Designing a minibinder against bacterial L-rhamnose mutarotase

This site on bacterial L-rhamnose mutarotase posed a mixed chemical problem. Much of it consisted of loops, where acidic side chains and exposed backbone lay beside small hydrophobic patches. A binder had to cover those patches while compensating the polar groups for any water it displaced.

Target sequence: MTRVCFTLQVDPAKLDAYREAHAAVWPEMLRALADTGWHDYRLFLRPDGLLVGILETEDFAAAQEAMARTEVNARWQAAMAGFFPSLGEARPDQGMVVLDQVFHLEEQLG

Starting binder, with two helices: SRAERLRRRIRTTENTIRAIEIQLKGTKKYLGKAQAKLAAVGDEPSEERRKLEEQIAHLQSNLSILRAQYKLRKRRLARLRAALREALQ

This is the structural model for those sequences.
């Protein structure tokens, strides 16, 4: 398992709608995430629209590729596109910025 | 063992590089599309031109960050591989 952190930028005018869309994510989307290796996956939203995603996965590239093959992800990304106007035509799952982990307490504790 | 710890770090670093490559490919593709749209819109100020300029600036910033992360991880990978070779002597 590896910890992954990424960012996206949500339209600040649509934060409440974004929160509502994630209050009850489609059951098919939840299953696809679980089945493609997205574990302990959480999204955090700053009031200016900065979205921070954090998850555990065995292989993030493989997890992304597997999700990209699902029909439900294509529908979900299309439904979410209006929240990310700074990406233009780019799908949110292809416009992430992956961050570098600079500290892990338990790794240093031994 | 030290060799096993190095092998795990190498695998993790390799997997992260592949993830960054996916995001680089997507970002480059959509930056090119946005740039082509801007060229087609013309030079007069408009809301559509302004939105495309903002999209291009955002995608260019993402690309710069991803390229920096890619280079960092490639250097880390090289160091880890050298360390593994040394540990196996």
């Amino acid at each position: 398992m590896t910890r992954v952190c990424f960012t996206l930028q949500v339209d600040p005018a649509k934060l409440d709608a974004y929160r509502e869309a994630h209050a009850a994510v489609w059951p098919e989307m939840l299953r696809a995430l679980a089945d493609t290796g997205w574990h302990d996956y959480r999204l955090f939203l700053r009031p200016d629209g900065l979205l921070v995603g954090i998850l555990e996965t065995e292989d993030f590239a493989a997890a992304q590729e597997a999700m990209a093959r699902t029909e439900v992800n294509a529908r979900w990304q299309a439904a979410m596109a209006g929240f990310f106007p700074s990406l233009g035509e780019a799908r949110p799952d292809q416009g992430m910025v992956v961050l570098d982990q600079v500290f892990h307490l338990e790794e240093q504790l031994g | 063992s030290r060799a096993e710890r190095l092998r795990r770090r190498i695998r993790t670093t390799e997997n992260t590089i592949r993830a960054i490559e996916i995001q680089l490919k997507g970002t480059k593709k959509y930056l090119g599309k946005a740039q082509a749209k801007l060229a087609a819109v013309g030079d007069e100020p408009s809301e559509e031109r302004r939105k495309l300029e903002e999209q291009i600036a955002h995608l260019q910033s993402n690309l710069s960050i991803l390229r920096a992360q890619y280079k960092l991880r490639k250097r880390r990978l090289a160091r880890l591989r050298a360390a593994l070779r040394e540990a196996l002597q």

Nothing was measured in a laboratory: every structure and outcome was a computed prediction.

The first variant combined I56V and Y70H in the binder's second helix, where neither original residue steadily touched the target. With these substitutions, predicted association improved, and the variant became the current lead. The new residues made no steady contact either, although binder Lys33 gained a salt bridge to target Glu89. Any benefit was presumably indirect.

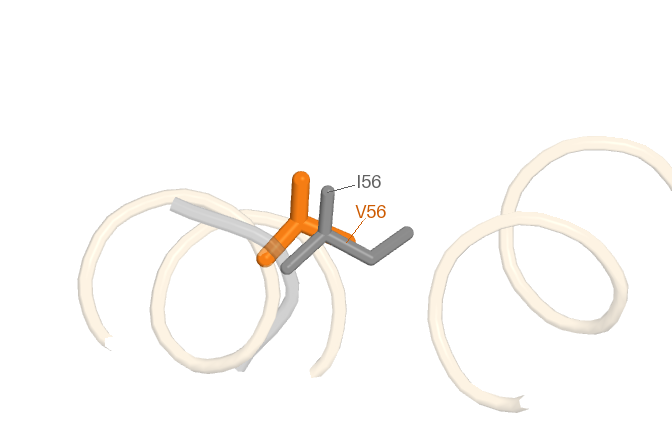
I56V, with the old side chain gray and the new one orange; target residues, blue in close-ups, are too distant to appear. Here and below, any dashes link polar atoms that lie close in one sampled model; the text counts only contacts that most of the models share.

R85E reversed a charge near the end of the second helix, where Arg85 had no steady target partner. The variant was predicted to bind about equally well and was not kept. Glu85 also lacked a partner, which probably explained the indifference.

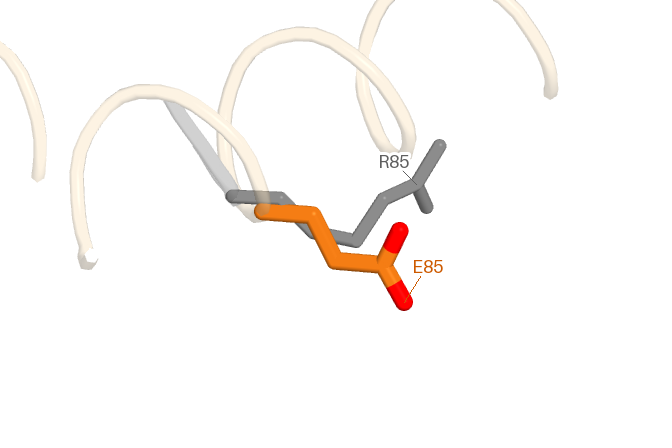
R85E, with no target residue near enough to draw.

R18F, A19L and I22F came together on the first helix. Binder Arg18 had formed a salt bridge with target Asp59, Ala19 had touched target Phe60, and Ile22 target Glu65; all three had rested against target Ala61. The result was far weaker predicted binding, and the lead stood. The variant could not be placed reliably on the target. Added bulk and the lost charge pair were plausible causes, but could not be separated.

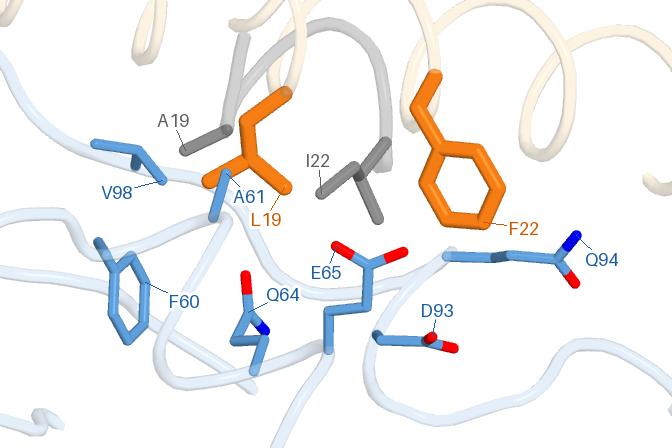
A19L and I22F, with target residues including Phe60, Ala61, Gln64 and Glu65.

L66Q replaced a second-helix leucine that only grazed target Met96, Val97 and Val98. Against the current lead, the computed outcome was flat, and leucine stayed. Gln66 made a hydrogen bond to the backbone of target Met96, perhaps only repaying the cost of taking its amide out of water.

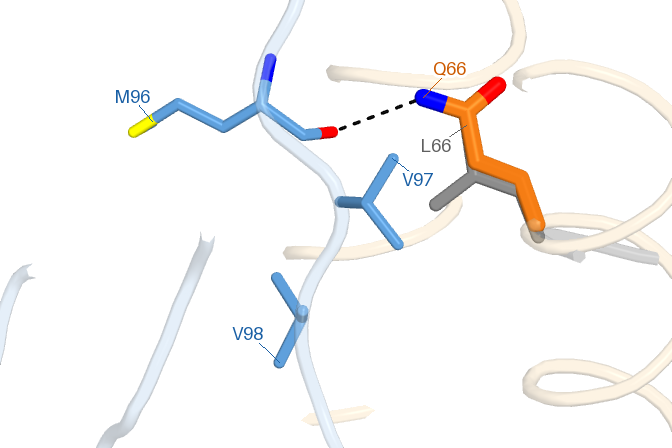
L66Q beside target Met96, Val97 and Val98.

Q23L and L59Y altered one residue on each helix. Binder Gln23 had hydrogen-bonded to target Gln64 and the backbone of Asp93, Gly95 and Met96, while binder Leu59 lay against target Leu87. With this pair, modelled association deteriorated, and both were dropped. Leu23 still touched target Met96 but lost the hydrogen bonds. Binder Tyr59 and Gln69 gained bonds to the backbone of target Leu87 and Asp100, respectively. These probably failed to make up for the glutamine's network, though neither substitution was tested alone.

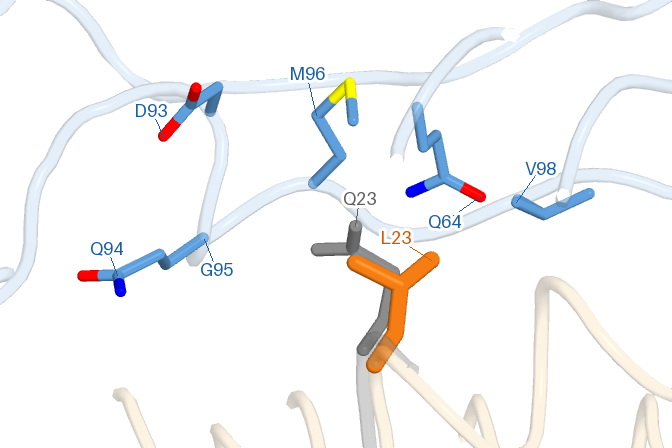
Q23L among target Gln64, Asp93, Gln94, Gly95 and Met96.

Q55K and I65M changed the second helix, where Gln55 had lain against target Ser86 and Gly88, and Ile65 against target Val97. The variant was predicted to bind far worse and was set aside. Both new residues kept the same partners, so the contacts did not explain the loss.

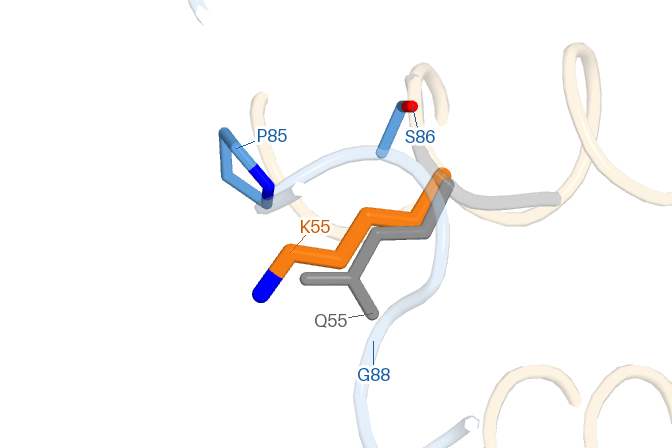
Q55K beside target Pro85, Ser86 and Gly88.

I22L moved a methyl branch in the side chain touching target Ala61 and Glu65. It produced tighter predicted binding and entered the current lead. Leu22 now rested against target Gln64, suggesting that its shape suited this target helix, at least in this version of the binder.

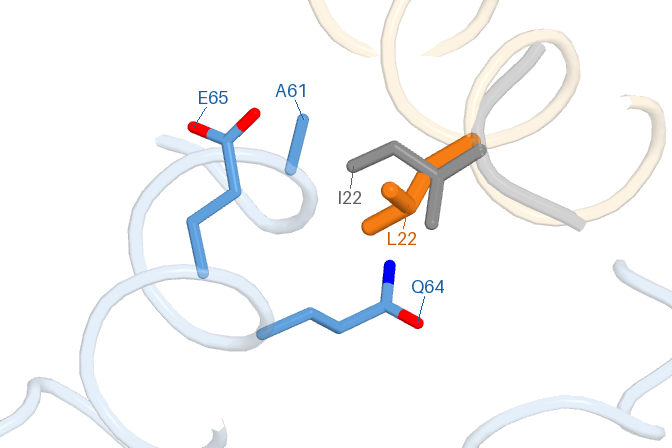
I22L beside target Ala61, Gln64 and Glu65.

G26A added a methyl group on the first helix, where glycine had scarcely reached target Gln94. The computed comparison favored the variant, which became the current lead. Ala26 settled against that glutamine. It probably filled a small gap, and alanine's greater preference for helices may also have helped.

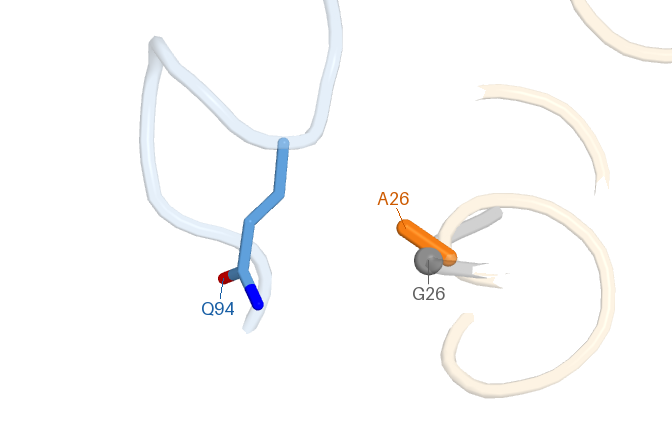
G26A beside target Gln94.

Q55R replaced a glutamine that, in the current lead, hydrogen-bonded to the backbone of target Pro85 and touched Ser86 and Gly88. With arginine, predicted association deteriorated, so glutamine stayed. Arg55 lay against target Leu87 and Gly88 without the hydrogen bond. Together with the earlier lysine variant, this suggested that the loop suited a neutral amide better than a long cation.

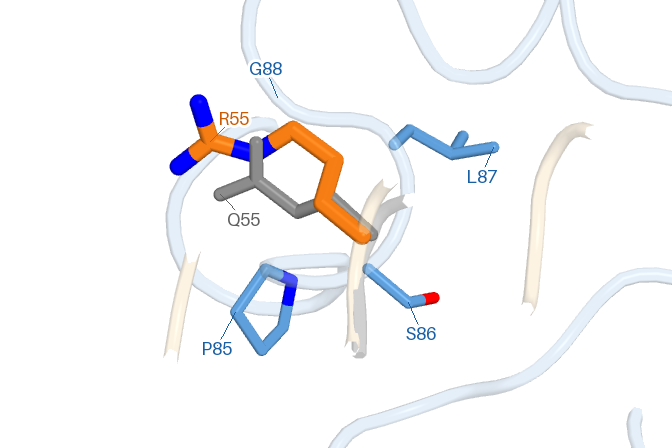
Q55R with target Pro85, Ser86, Leu87 and Gly88.

A19Q enlarged a first-helix residue nestled against target Phe60 and Ala61. The binder was expected to bind worse, and the change was discarded. Gln19 kept those contacts, reached target Val98 and hydrogen-bonded to target Gln64. However, binder Gln23 lost its bonds to target Gln64 and Asp93, and binder Leu22 lost touch with target Ala61. The larger side chain apparently gained contacts at its neighbors' expense.

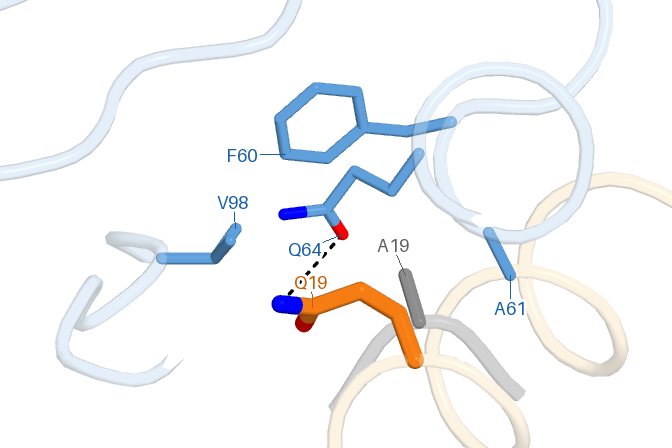
A19Q among target Phe60, Ala61, Gln64 and Val98.

N62W replaced a second-helix asparagine that bonded to the backbone of target Gly95 and touched Val97. It produced far weaker computed binding and was not kept. No dependable bound arrangement emerged. The large indole probably could not fit where the small amide had approached the target backbone.

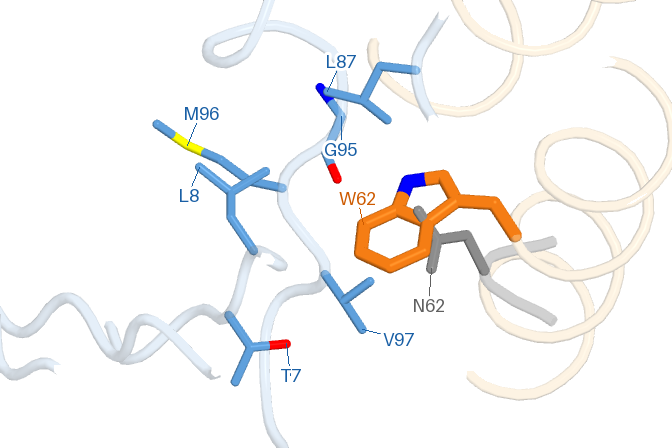
N62W with target residues including Leu87, Gly95, Met96 and Val97.

Y30K, L66Y and Q69Y spanned both helices. Tyr30 had covered target Glu89, Ala90 and Gln94, Leu66 had touched target Val97, and Gln69 target Leu99 and Asp100. The computed outcome was strongly negative, and the lead stood. The binder's position became uncertain, so new contacts could not be read. Losing one aromatic ring or forcing in two others might have been responsible.

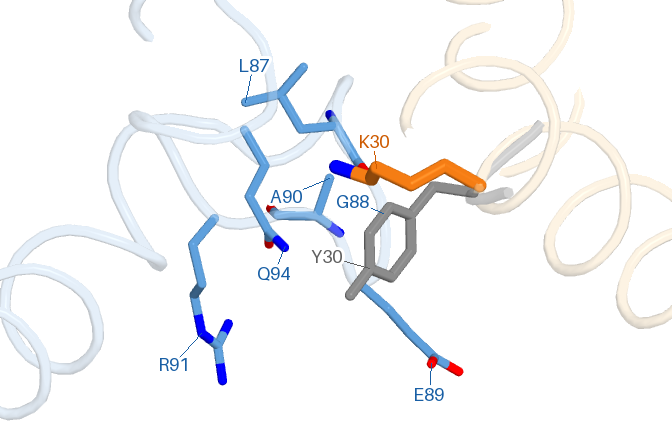
Y30K, overlaid on the earlier design's pose, near target Glu89, Ala90 and Gln94.

L22I, V56I and H70Y restored three starting residues. Of those replaced, only Leu22 had steady contacts, by now with target Ala61 and Glu65. With these reversions, predicted association held, and the lead was unchanged. Ile22 kept both partners, while binder Gln23 gained contact with target Gln94 and binder Leu66 lost target Val97. This variant differed from the start only by G26A, so the earlier gains seemed dispensable once Ala26 was present.

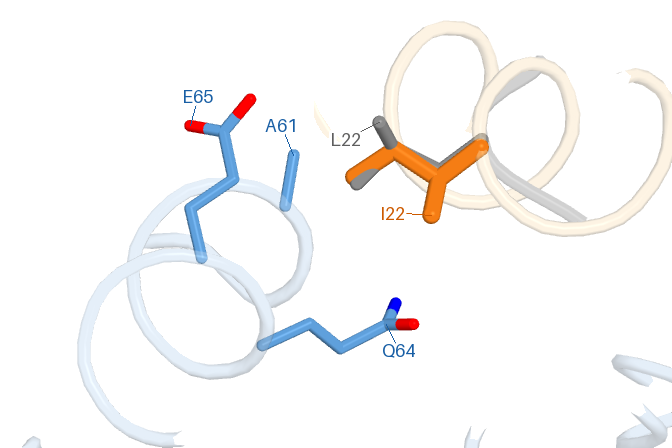
L22I beside target Ala61, Gln64 and Glu65.

H58I removed a second-helix histidine that touched target Gln9 and hydrogen-bonded to target Ser86. The variant was predicted to bind far worse, and histidine stayed. Ile58 touched only that serine, without the bond, and binder Asn62 lost its bond to target Gly95. A branched hydrocarbon could not replace the ring's polar interaction and may have unsettled the neighboring helical turn.

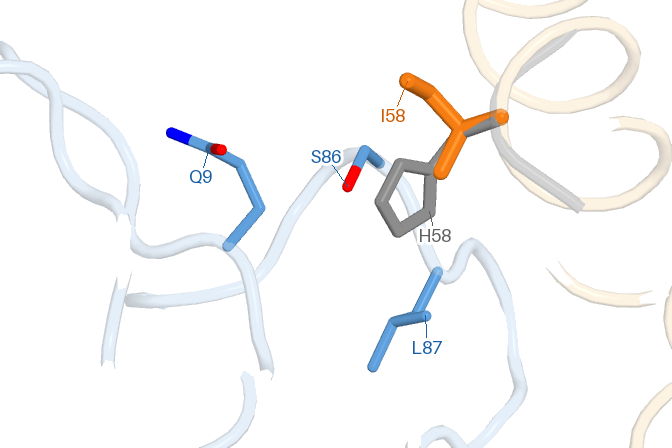
H58I beside target Gln9, Ser86 and Leu87.

K74Q neutralized a second-helix lysine with no steady target contact. It left modelled binding essentially unaltered and was not adopted. Gln74 also stayed clear of the target. Binder Gln23 and Tyr30 gained interactions with target Gln94, without evident benefit.

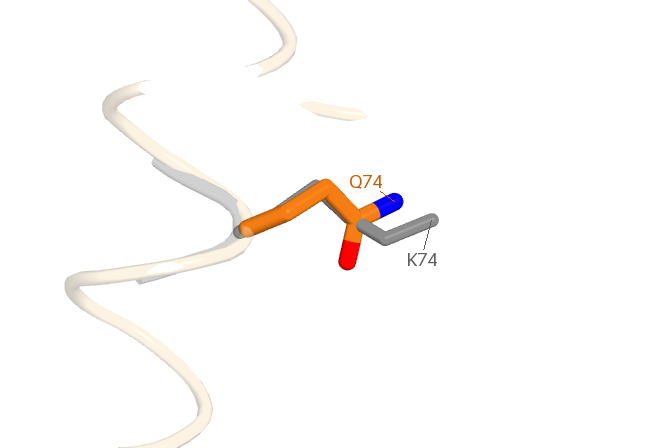
K74Q, with no target residue near enough to draw.

T12N, I65L and K71A were made together. Thr12, on the first helix, had touched target Thr2; on the second, Ile65 had touched target Val97 and Lys71 had no steady partner. The computed outcome was positive, and all three entered the current lead. Asn12 and Leu65 kept the same partners, and Ala71 had none. Elsewhere, binder Leu22, Gln23 and Leu72 gained contact with target Gln64, Gln94 and Asp100, respectively. The helices may have seated more closely, but no single substitution could be credited.

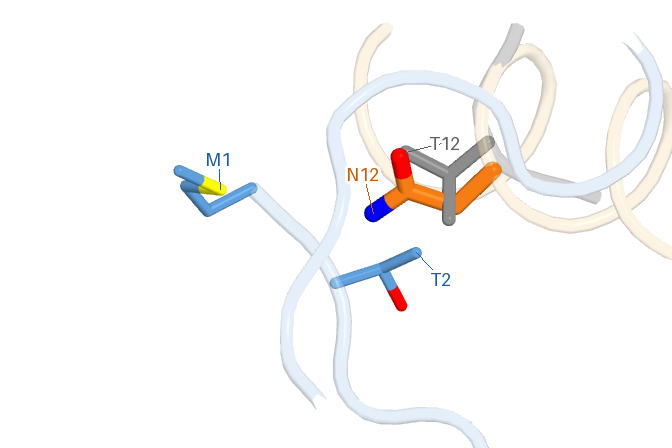
T12N beside target Met1 and Thr2.

R85E was then tried in this new background, where Arg85 still lacked a steady partner. Predicted association held, and arginine was retained. Glu85 again made no steady contact, consistent with a position outside the interface.

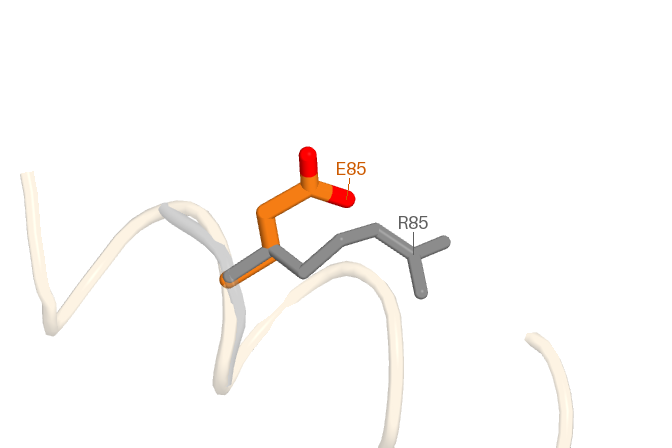
R85E, with no target residue within drawing range.

Y30G and Q55F removed the ring lying over target Glu89, Ala90 and Gln94 and replaced the amide bonded to the backbone of target Pro85. The variant was predicted to bind far worse and was dropped. It had no reliable placement on the target, plausibly because two holds on the same stretch were disturbed at once.

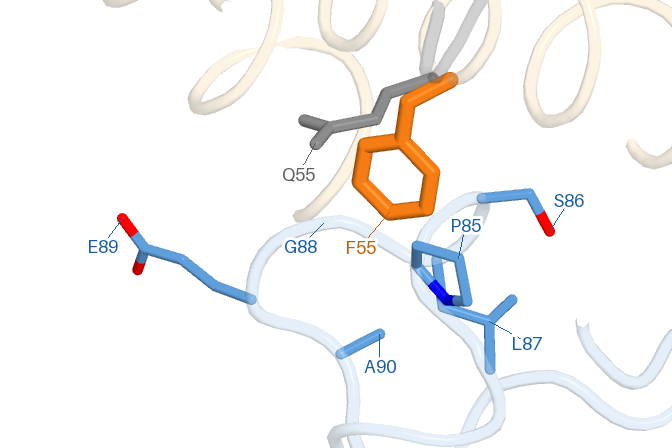
Q55F, overlaid on the earlier design's pose, beside target Pro85 through Ala90.

The best design carried T12N, I22L, G26A, I56V, I65L, Y70H and K71A. Its interface was modelled with confidence, and its predicted binding was far better than that of the start.

Final sequence: SRAERLRRRIRNTENTIRAIELQLKATKKYLGKAQAKLAAVGDEPSEERRKLEEQVAHLQSNLSLLRAQHALRKRRLARLRAALREALQ

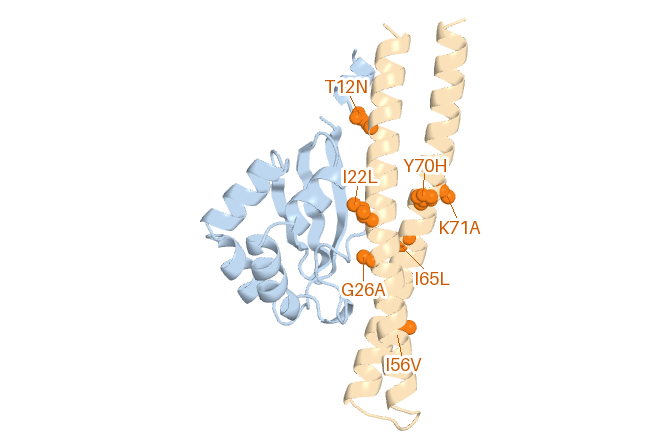
The final complex, with the target pale blue, the binder pale orange and side chains that differ from the start as orange spheres.

Overall, the predictions favored a binder with well-fitted polar side chains at its center: Gln23, Gln55 and Asn62 bonding to target backbone, and His58 to target Ser86. Around these, they favored small alanines at binder positions 19 and 26, leucine or isoleucine at 22 and 65, and probably the ring of Tyr30, which was never changed alone. Basic binder residues met the target's acids in the final model, with Arg9 at Glu107, Arg18 at Asp59, Lys33 and Lys37 at Glu89, and Arg73 and Arg76 at Asp100, though no variant isolated these pairs. The predictions argued against bulk at binder positions 19 and 62, long cations at 55, and exchanging the central hydrogen-bonding groups for hydrophobic ones.